The target is a TF-B3 domain-containing protein from Dovyalis caffra, and the sequence used may represent just one of its domains.

Target sequence: MLVFSKELKDTDLRVRFSFPTSSLRHLDFGGNNFVDLYVKDSSDELRVIRCRKRDGEYDKPVLSKGWLQFVSDYNLRVADKVVLLREDDPHLGSQFRIEAKRKIILYGEETWGDVARDN

The site spans strands, loops and helices. It is rich in lysine and arginine, with a few nonpolar and aromatic side chains among them. The binder is a minibinder of 80 residues.

Starting design: DLPARLRRRAARAFRRFSERYGVDIEEALEDPPNPEDEEGLGPLTPGELEDMIEDFLESVPRARRRAVRRALRRHYGLPQ

Computed backbone of the complex, before any changes:
């Protein structure tokens, strides 16, 4: 089940990913201001990425802890797309899957291709 | 008292880590978002700074993490 699909802007690559506010409905914060998401990447490896709610003037939720490592591992760039889905994997202990996409030219047309993990 | 030398070295290493991602920590803590940036996130919050410190600590040898964490939290005025 799709949680969000978002094309990356420069601010998403600097420290914090700007999390779509409507997608918070998929998360259970349990009374806390953050929740750690257990996420399977496209290499089938477990990642822990923290989502924080924020209060005050700047209340846009963010992905914080673990986000920059994902950016680095996949060499993400402005205009790449990140897709977060609900997907249970009880062997890995994850409840989400994360994918990265990049525009490529295939038969003369732009399409979204998978981004390979760097190393 | 944790030596000031350790704090300065830890702070320099953490700043270098953040600069690899295009972030000036001191600027991020105080600078308002660019008004032309539709997704301005505002100043870095204490919790977000803590999260970034924990990300940096992944690059620190396990045996040194507790000391480096303490040094960075003290340098930035975080609890404990």
């Amino acid at each position: 089940m799709l949680v969000f699909s978002k094309e990356l802007k420069d601010t998403d690559l600097r420290v914090r990913f700007s999390f779509p506010t409507s997608s918070l409905r998929h998360l259970d914060f349990g009374g806390n201001n953050f929740v750690d998401l257990y996420v399977k990447d496209s290499s089938d490896e477990l990642r822990v990425i923290r989502c924080r709610k924020r209060d005050g003037e700047y209340d846009k939720p963010v992905l914080s802890k673990g986000w920059l490592q994902f950016v680095s591992d996949y060499n993400l760039r402005v205009a790449d797309k990140v897709v977060l889905l609900r997907e249970d994997d009880p062997h890995l202990g994850s409840q989400f899957r994360i994918e990265a996409k990049r525009k490529i030219i295939l038969y003369g047309e732009e399409t979204w291709g998978d981004v390979a993990r760097d190393n | 008292d944790l030596p000031a030398r350790l704090r300065r070295r830890a702070a320099r290493a953490f700043r270098r880590f953040s600069e690899r991602y295009g972030v000036d920590i001191e600027e991020a803590l105080e600078d308002p978002p660019n008004p032309e940036d539709e997704e301005g996130l505002g100043p870095l919050t204490p919790g977000e700074l803590e999260d970034m410190i924990e990300d940096f600590l992944e690059s620190v040898p396990r045996a040194r993490r507790r000391a480096v964490r303490r040094a960075l939290r003290r340098h930035y005025g975080l609890p404990q």

At the outset, the binder's first helix lies against target Arg14, Val15, Leu68 and Ser72. A long loop passes over target Arg16 and Tyr58, and the second helix offers acidic side chains to target Arg16, Arg50, Arg52 and Arg54. Every structure here is predicted and every outcome inferred from those predictions, with nothing measured.

## Design 1: P33V

P33V leaves predicted affinity about the same. Neither proline nor valine makes a lasting target contact from this binder loop position, and the starting design remains the current lead.

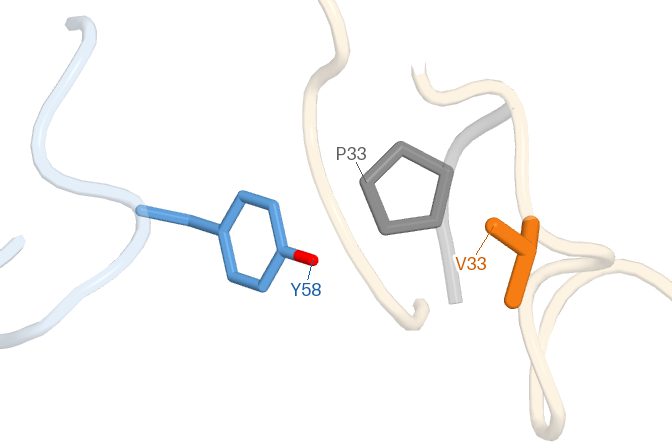
The P33V swap and target Tyr58, with the old side chain in gray, the new one in orange and the target in blue. Only one of the repeated predictions is pictured each time, with dashes for its possible hydrogen bonds; a bond that most other predictions lack is treated as absent in the text.

## Design 2: P43K+D51L

P43K+D51L is predicted to be severely damaging, and no reliable binding arrangement emerges. In the current lead, loop residue Pro43 rests on target Tyr58, while second-helix Asp51 forms salt bridges with target Arg50 and Arg52 and a hydrogen bond with Ser64. Leucine cannot make those bonds, and lysine adds positive charge near a basic surface, so either swap could be responsible.

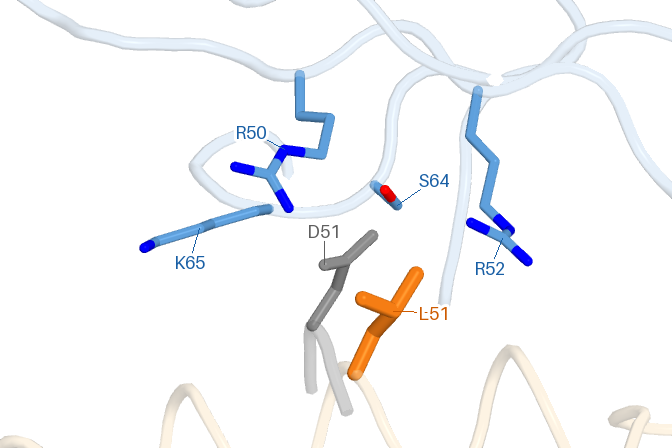
The D51L swap with target Arg50, Arg52, Ser64 and Lys65.

## Design 3: Y21R+E54D

Y21R+E54D is predicted to be tolerated, without a clear gain, and is not kept. On the binder's first helix, arginine preserves tyrosine's contact with target Leu68 but not with Ser72. On the second, aspartate lies against target Lys65 as glutamate did, which may explain why little changes.

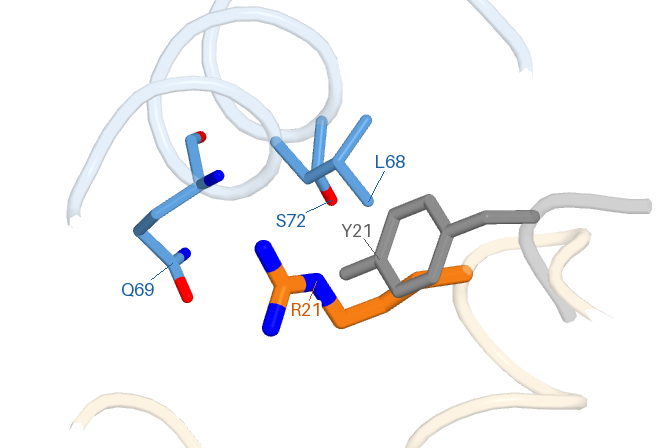
The Y21R swap with target Leu68, Gln69 and Ser72.

## Design 4: D31N

With D31N, predicted affinity is higher, and this design becomes the current lead. Neither side chain steadily touches the target, but the surrounding loop adjusts: binder Pro33 meets target Thr11 and binder Asp37 gains a backbone hydrogen bond to target Lys9, while binder Leu41 loses some packing. Removing the charge may help indirectly, through the loop's shape.

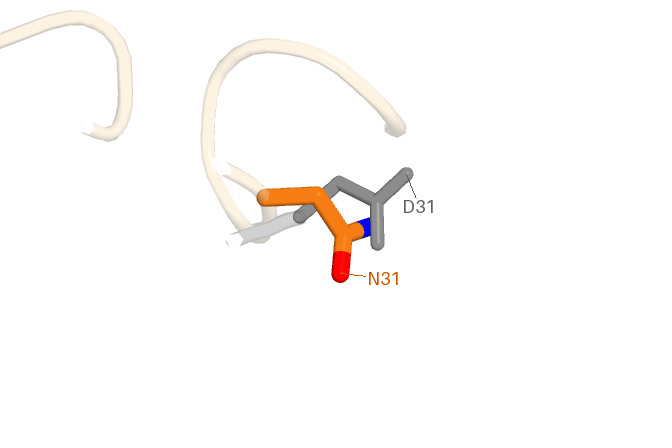
The D31N swap, with no target residue near enough to draw.

## Design 5: A13D+N34G

A13D+N34G is computed to be favorable, and both swaps are carried forward. Binder position 13, in the first helix, has no stable target contact before or after, and glycine in the loop gives up only a faint touch on target Thr11. Contact with target Arg14 and Val15 passes from binder Gly22 and Val23 to Asp24 and Leu44. These changes do not clearly explain the gain.

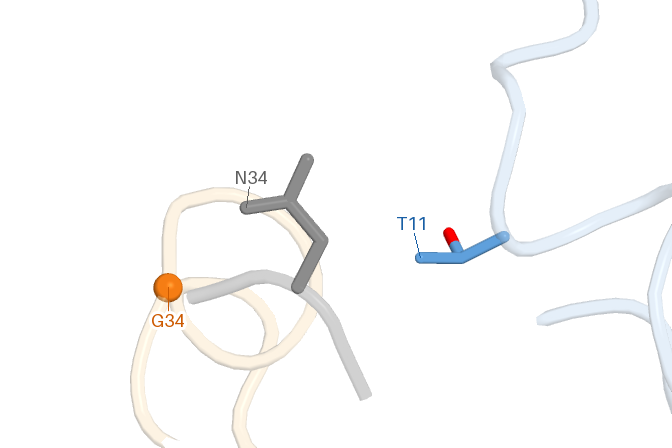
The N34G swap with target Thr11.

## Design 6: E54D

On its own, E54D leaves predicted affinity essentially unchanged and is not adopted. Both acids merely graze target Lys65 from the binder's second helix, so their length seems to matter little.

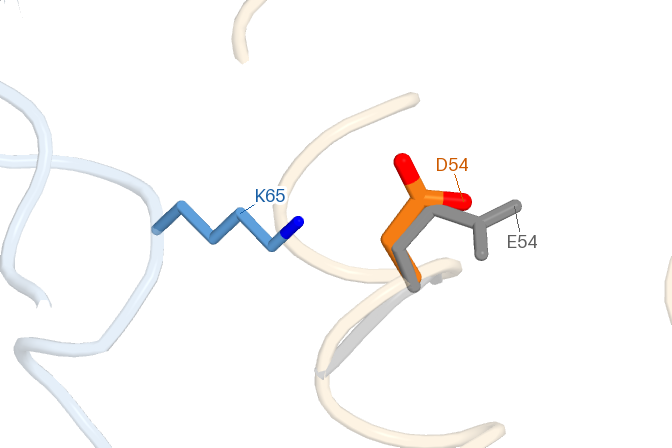
The E54D swap with target Lys65.

## Design 7: E48Q

Predicted affinity is lower with E48Q. Glu48, on the binder's second helix, forms salt bridges with target Arg16 and Arg54. Glutamine keeps the packing against target Arg16 and Val62 and hydrogen-bonds to Arg16, but forms neither bridge. Because the two side chains are so alike in size, the loss points to charge.

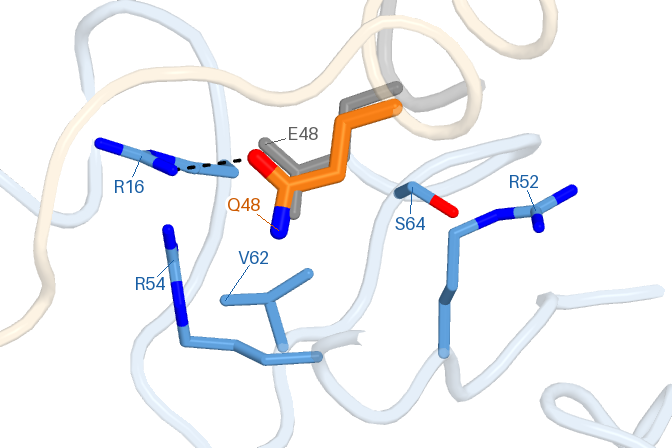
The E48Q swap with target Arg16, Arg52, Arg54, Val62 and Ser64.

## Design 8: D24N+G40A

D24N+G40A is predicted to be advantageous and becomes the current lead. In the binder's first helix, Asn24 retains contact with target Arg14 and adds a hydrogen bond to its backbone; an amide can donate such a bond, whereas a carboxylate cannot. In the loop, Ala40 settles against target Tyr58, which glycine only brushed. Binder Pro35 and Asp37 also gain interactions with target Lys9, while binder Glu39 loses its bonds to Lys9 and Ser18. The credit cannot be divided between the swaps.

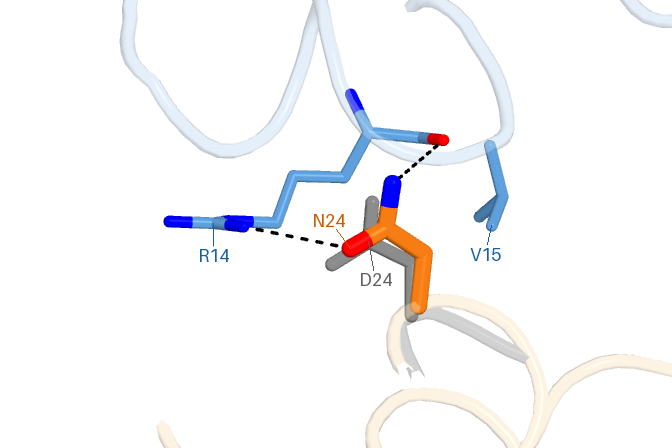
The D24N swap with target Arg14 and Val15.

## Design 9: A40I+L41R

A40I+L41R is computed to be strongly unfavorable. Binder Leu41 lies against target Arg16, Ser18 and Lys60, but arginine keeps only its backbone hydrogen bond to target Arg54. Binder position 40 leaves target Tyr58 for Arg16 and Ser18. The loop appears displaced, perhaps by extra bulk, perhaps by a positive charge among basic neighbors.

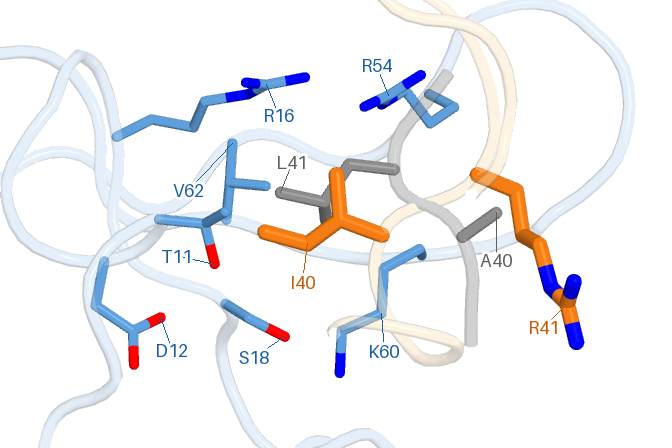
The A40I+L41R swaps with target residues including Arg16, Ser18, Arg54 and Lys60.

## Design 10: P43H

Predicted affinity is much lower with P43H. The new loop residue makes backbone hydrogen bonds to target Arg16 and Arg54, but proline's packing against target Tyr58 disappears, as do contacts from binder Asn31 and Pro35. The rigid ring may support a loop shape worth more than the added bonds.

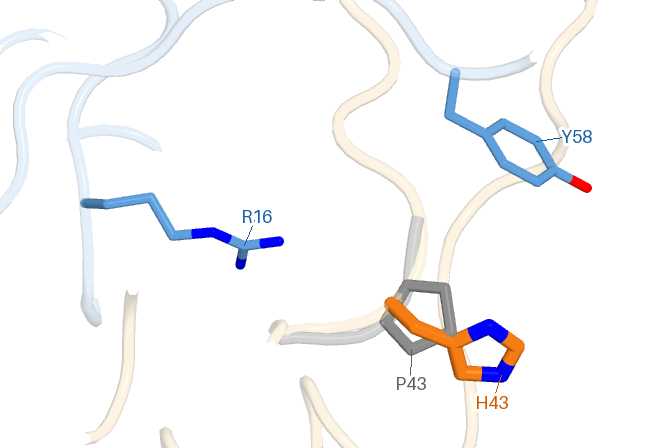
The P43H swap with target Arg16 and Tyr58.

## Design 11: E38D

E38D is predicted to be highly damaging. In the current lead, loop residue Glu38 forms salt bridges with target Lys6 and Lys9 and a hydrogen bond with Ser18, despite the nearby target Asp12. Aspartate holds none of these. It has the same charge but is one methylene shorter, so reach is the likely problem.

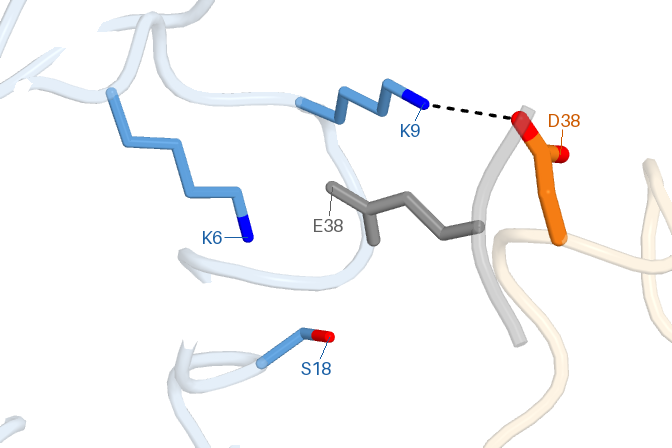
The E38D swap with target Lys6, Lys9 and Ser18.

## Design 12: A28H+E48F

For A28H+E48F, predicted affinity is far lower, and the binder cannot be placed with confidence. Histidine replaces a small first-helix residue that sits against target Val15, while phenylalanine removes the charge paired with target Arg16 and Arg54. The E48Q result makes the lost charge a plausible cause, though crowding at either position may contribute.

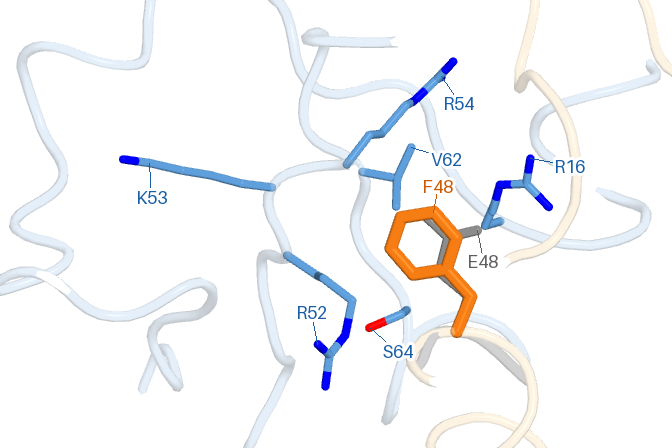
The E48F swap with target residues including Arg16, Arg52, Arg54 and Val62.

## Design 13: A40M+L41M

The pair A40M+L41M is computed to be very unfavorable. Local contacts offer little explanation: binder Met40 still meets target Tyr58, and Met41 keeps most of leucine's partners, exchanging target Lys60 for Val62. Farther away, binder Ala28, Asn31 and Pro35 lose contacts, suggesting that longer side chains disturb how the loop sits.

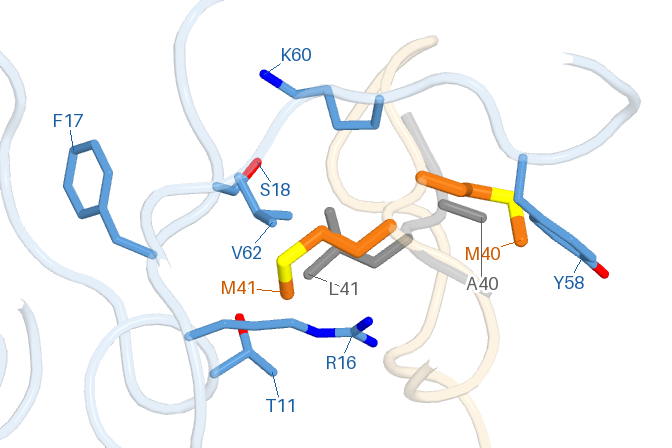
The A40M+L41M swaps with target residues including Arg16, Ser18, Tyr58, Lys60 and Val62.

## Design 14: A40F

A40F makes predicted affinity much lower. Phenylalanine touches target Tyr58 as alanine did, but the binder shifts, and its Asn24 and Ala28 lose hold of target Arg14 and Val15. This single swap suggests that position 40 has little spare room, consistent with the isoleucine and methionine designs.

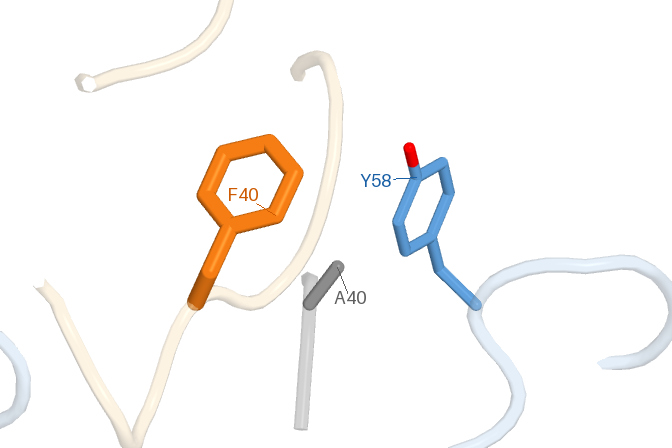
The A40F swap with target Tyr58, the old binder superimposed on the new pose.

## Design 15: E27Q+P35V

E27Q+P35V is predicted to be very damaging. Binder Glu27, in the first helix, only skims target Arg14, whereas loop residue Pro35 rests against target Lys9 and Thr11. Neither replacement maintains a contact, and binder Asn24 also lets go of Arg14. Losing the proline seems the likelier cause, but that swap is not tested alone.

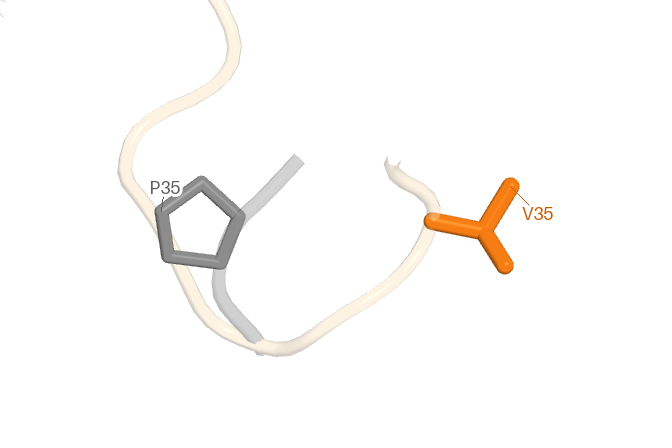
The P35V swap, with the old binder overlaid on the new pose and no target residue near enough to draw.

## Design 16: E38K+E54R

Together, E38K+E54R are computed to be strongly unfavorable. Lysine in the binder loop forfeits the bonds to target Lys6, Lys9 and Ser18 and scarcely reaches Lys60. The new second-helix arginine lies against target Lys65 but also near the like charge of target Arg50. Both reversals seem ill suited to a basic site, and E38D suggests that losing Glu38 could suffice.

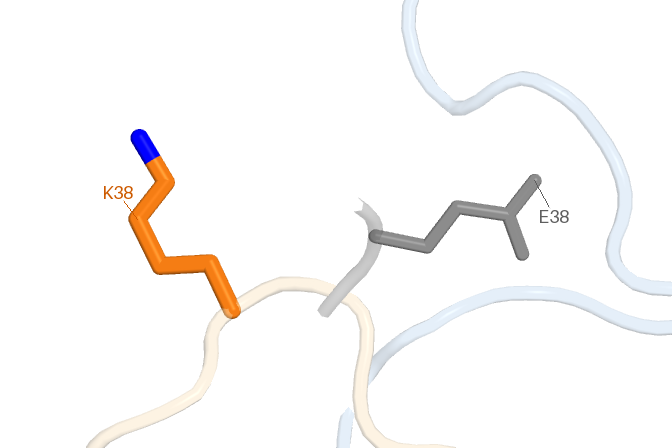
The E38K swap, with the old binder overlaid on the new pose and no target residue within drawing range.

## Design 17: N24T

With N24T, predicted affinity is far lower. Threonine loses asparagine's packing against target Arg14 and the hydrogen bond to its backbone. The binder shifts, bringing its Gly22 and Val23 to Arg14 instead. A short, branched side chain probably cannot reach where the amide does.

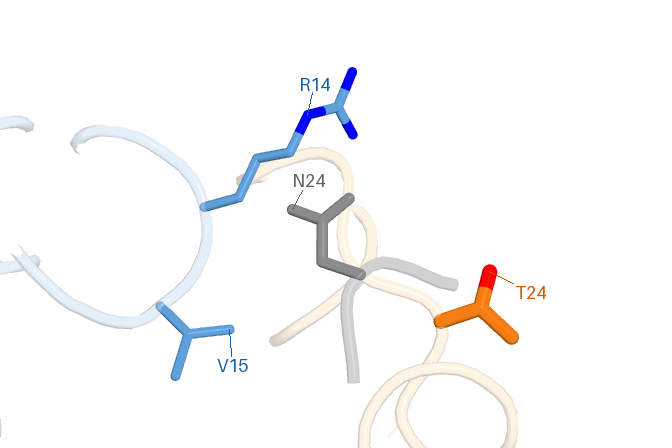
The N24T swap with target Arg14 and Val15.

## Design 18: E48A

E48A is predicted to be severely damaging, leaving no dependable model of the complex. Alanine lacks both the carboxylate that pairs with target Arg16 and Arg54 and most of the chain that lies against Arg16 and Val62. Glutamine keeps that packing and costs less, so both charge and length appear to count.

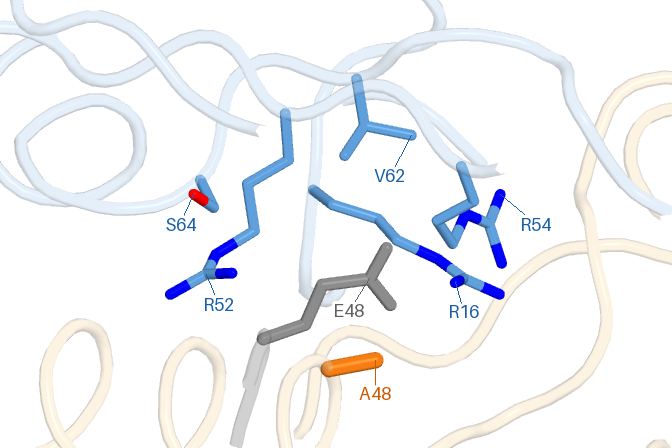
The E48A swap laid onto the earlier design's pose, with target Arg16, Arg52, Arg54, Val62 and Ser64.

## The resulting binder

Design 8 is the best overall. It carries A13D+D24N+D31N+N34G+G40A, its interface is modelled with confidence, and its predicted affinity is far higher than that of the starting design.

Final sequence: DLPARLRRRAARDFRRFSERYGVNIEEALENPPGPEDEEALGPLTPGELEDMIEDFLESVPRARRRAVRRALRRHYGLPQ

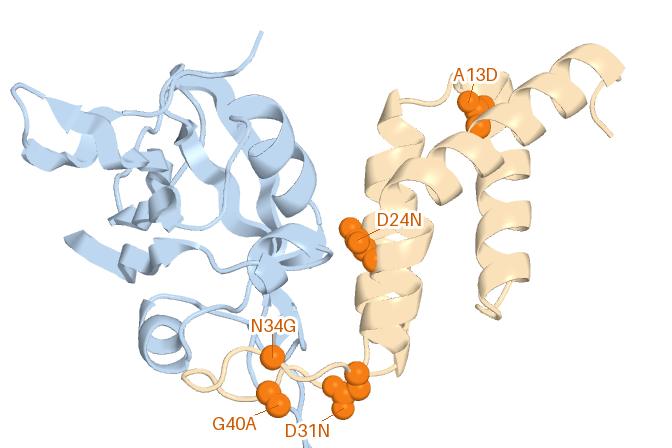
The whole final complex, with the target in pale blue, the binder in pale orange and side chains that differ from the start as orange spheres.

The predictions favor precisely placed acids against this basic site. Binder position 38 needs glutamate's reach to target Lys6 and Lys9, and position 48 needs glutamate for target Arg16 and Arg54. Binder Asp51, paired with target Arg50 and Arg52, also looks worth keeping, although it is never changed alone. Either acid serves at binder position 54.

Around these charges, the models favor a close fit, with binder Asn24 at the backbone of target Arg14 and binder Ala40 and Pro43 against target Tyr58. Asparagine is preferred to aspartate at binder position 31, and paired swaps give less direct support for the compact Ala28, rigid Pro35 and nonpolar Leu41. The changes to avoid, as predicted, are shortening or neutralizing the key acids, adding positive charge to the loop, replacing its contacting prolines, and putting a bulky side chain at position 40.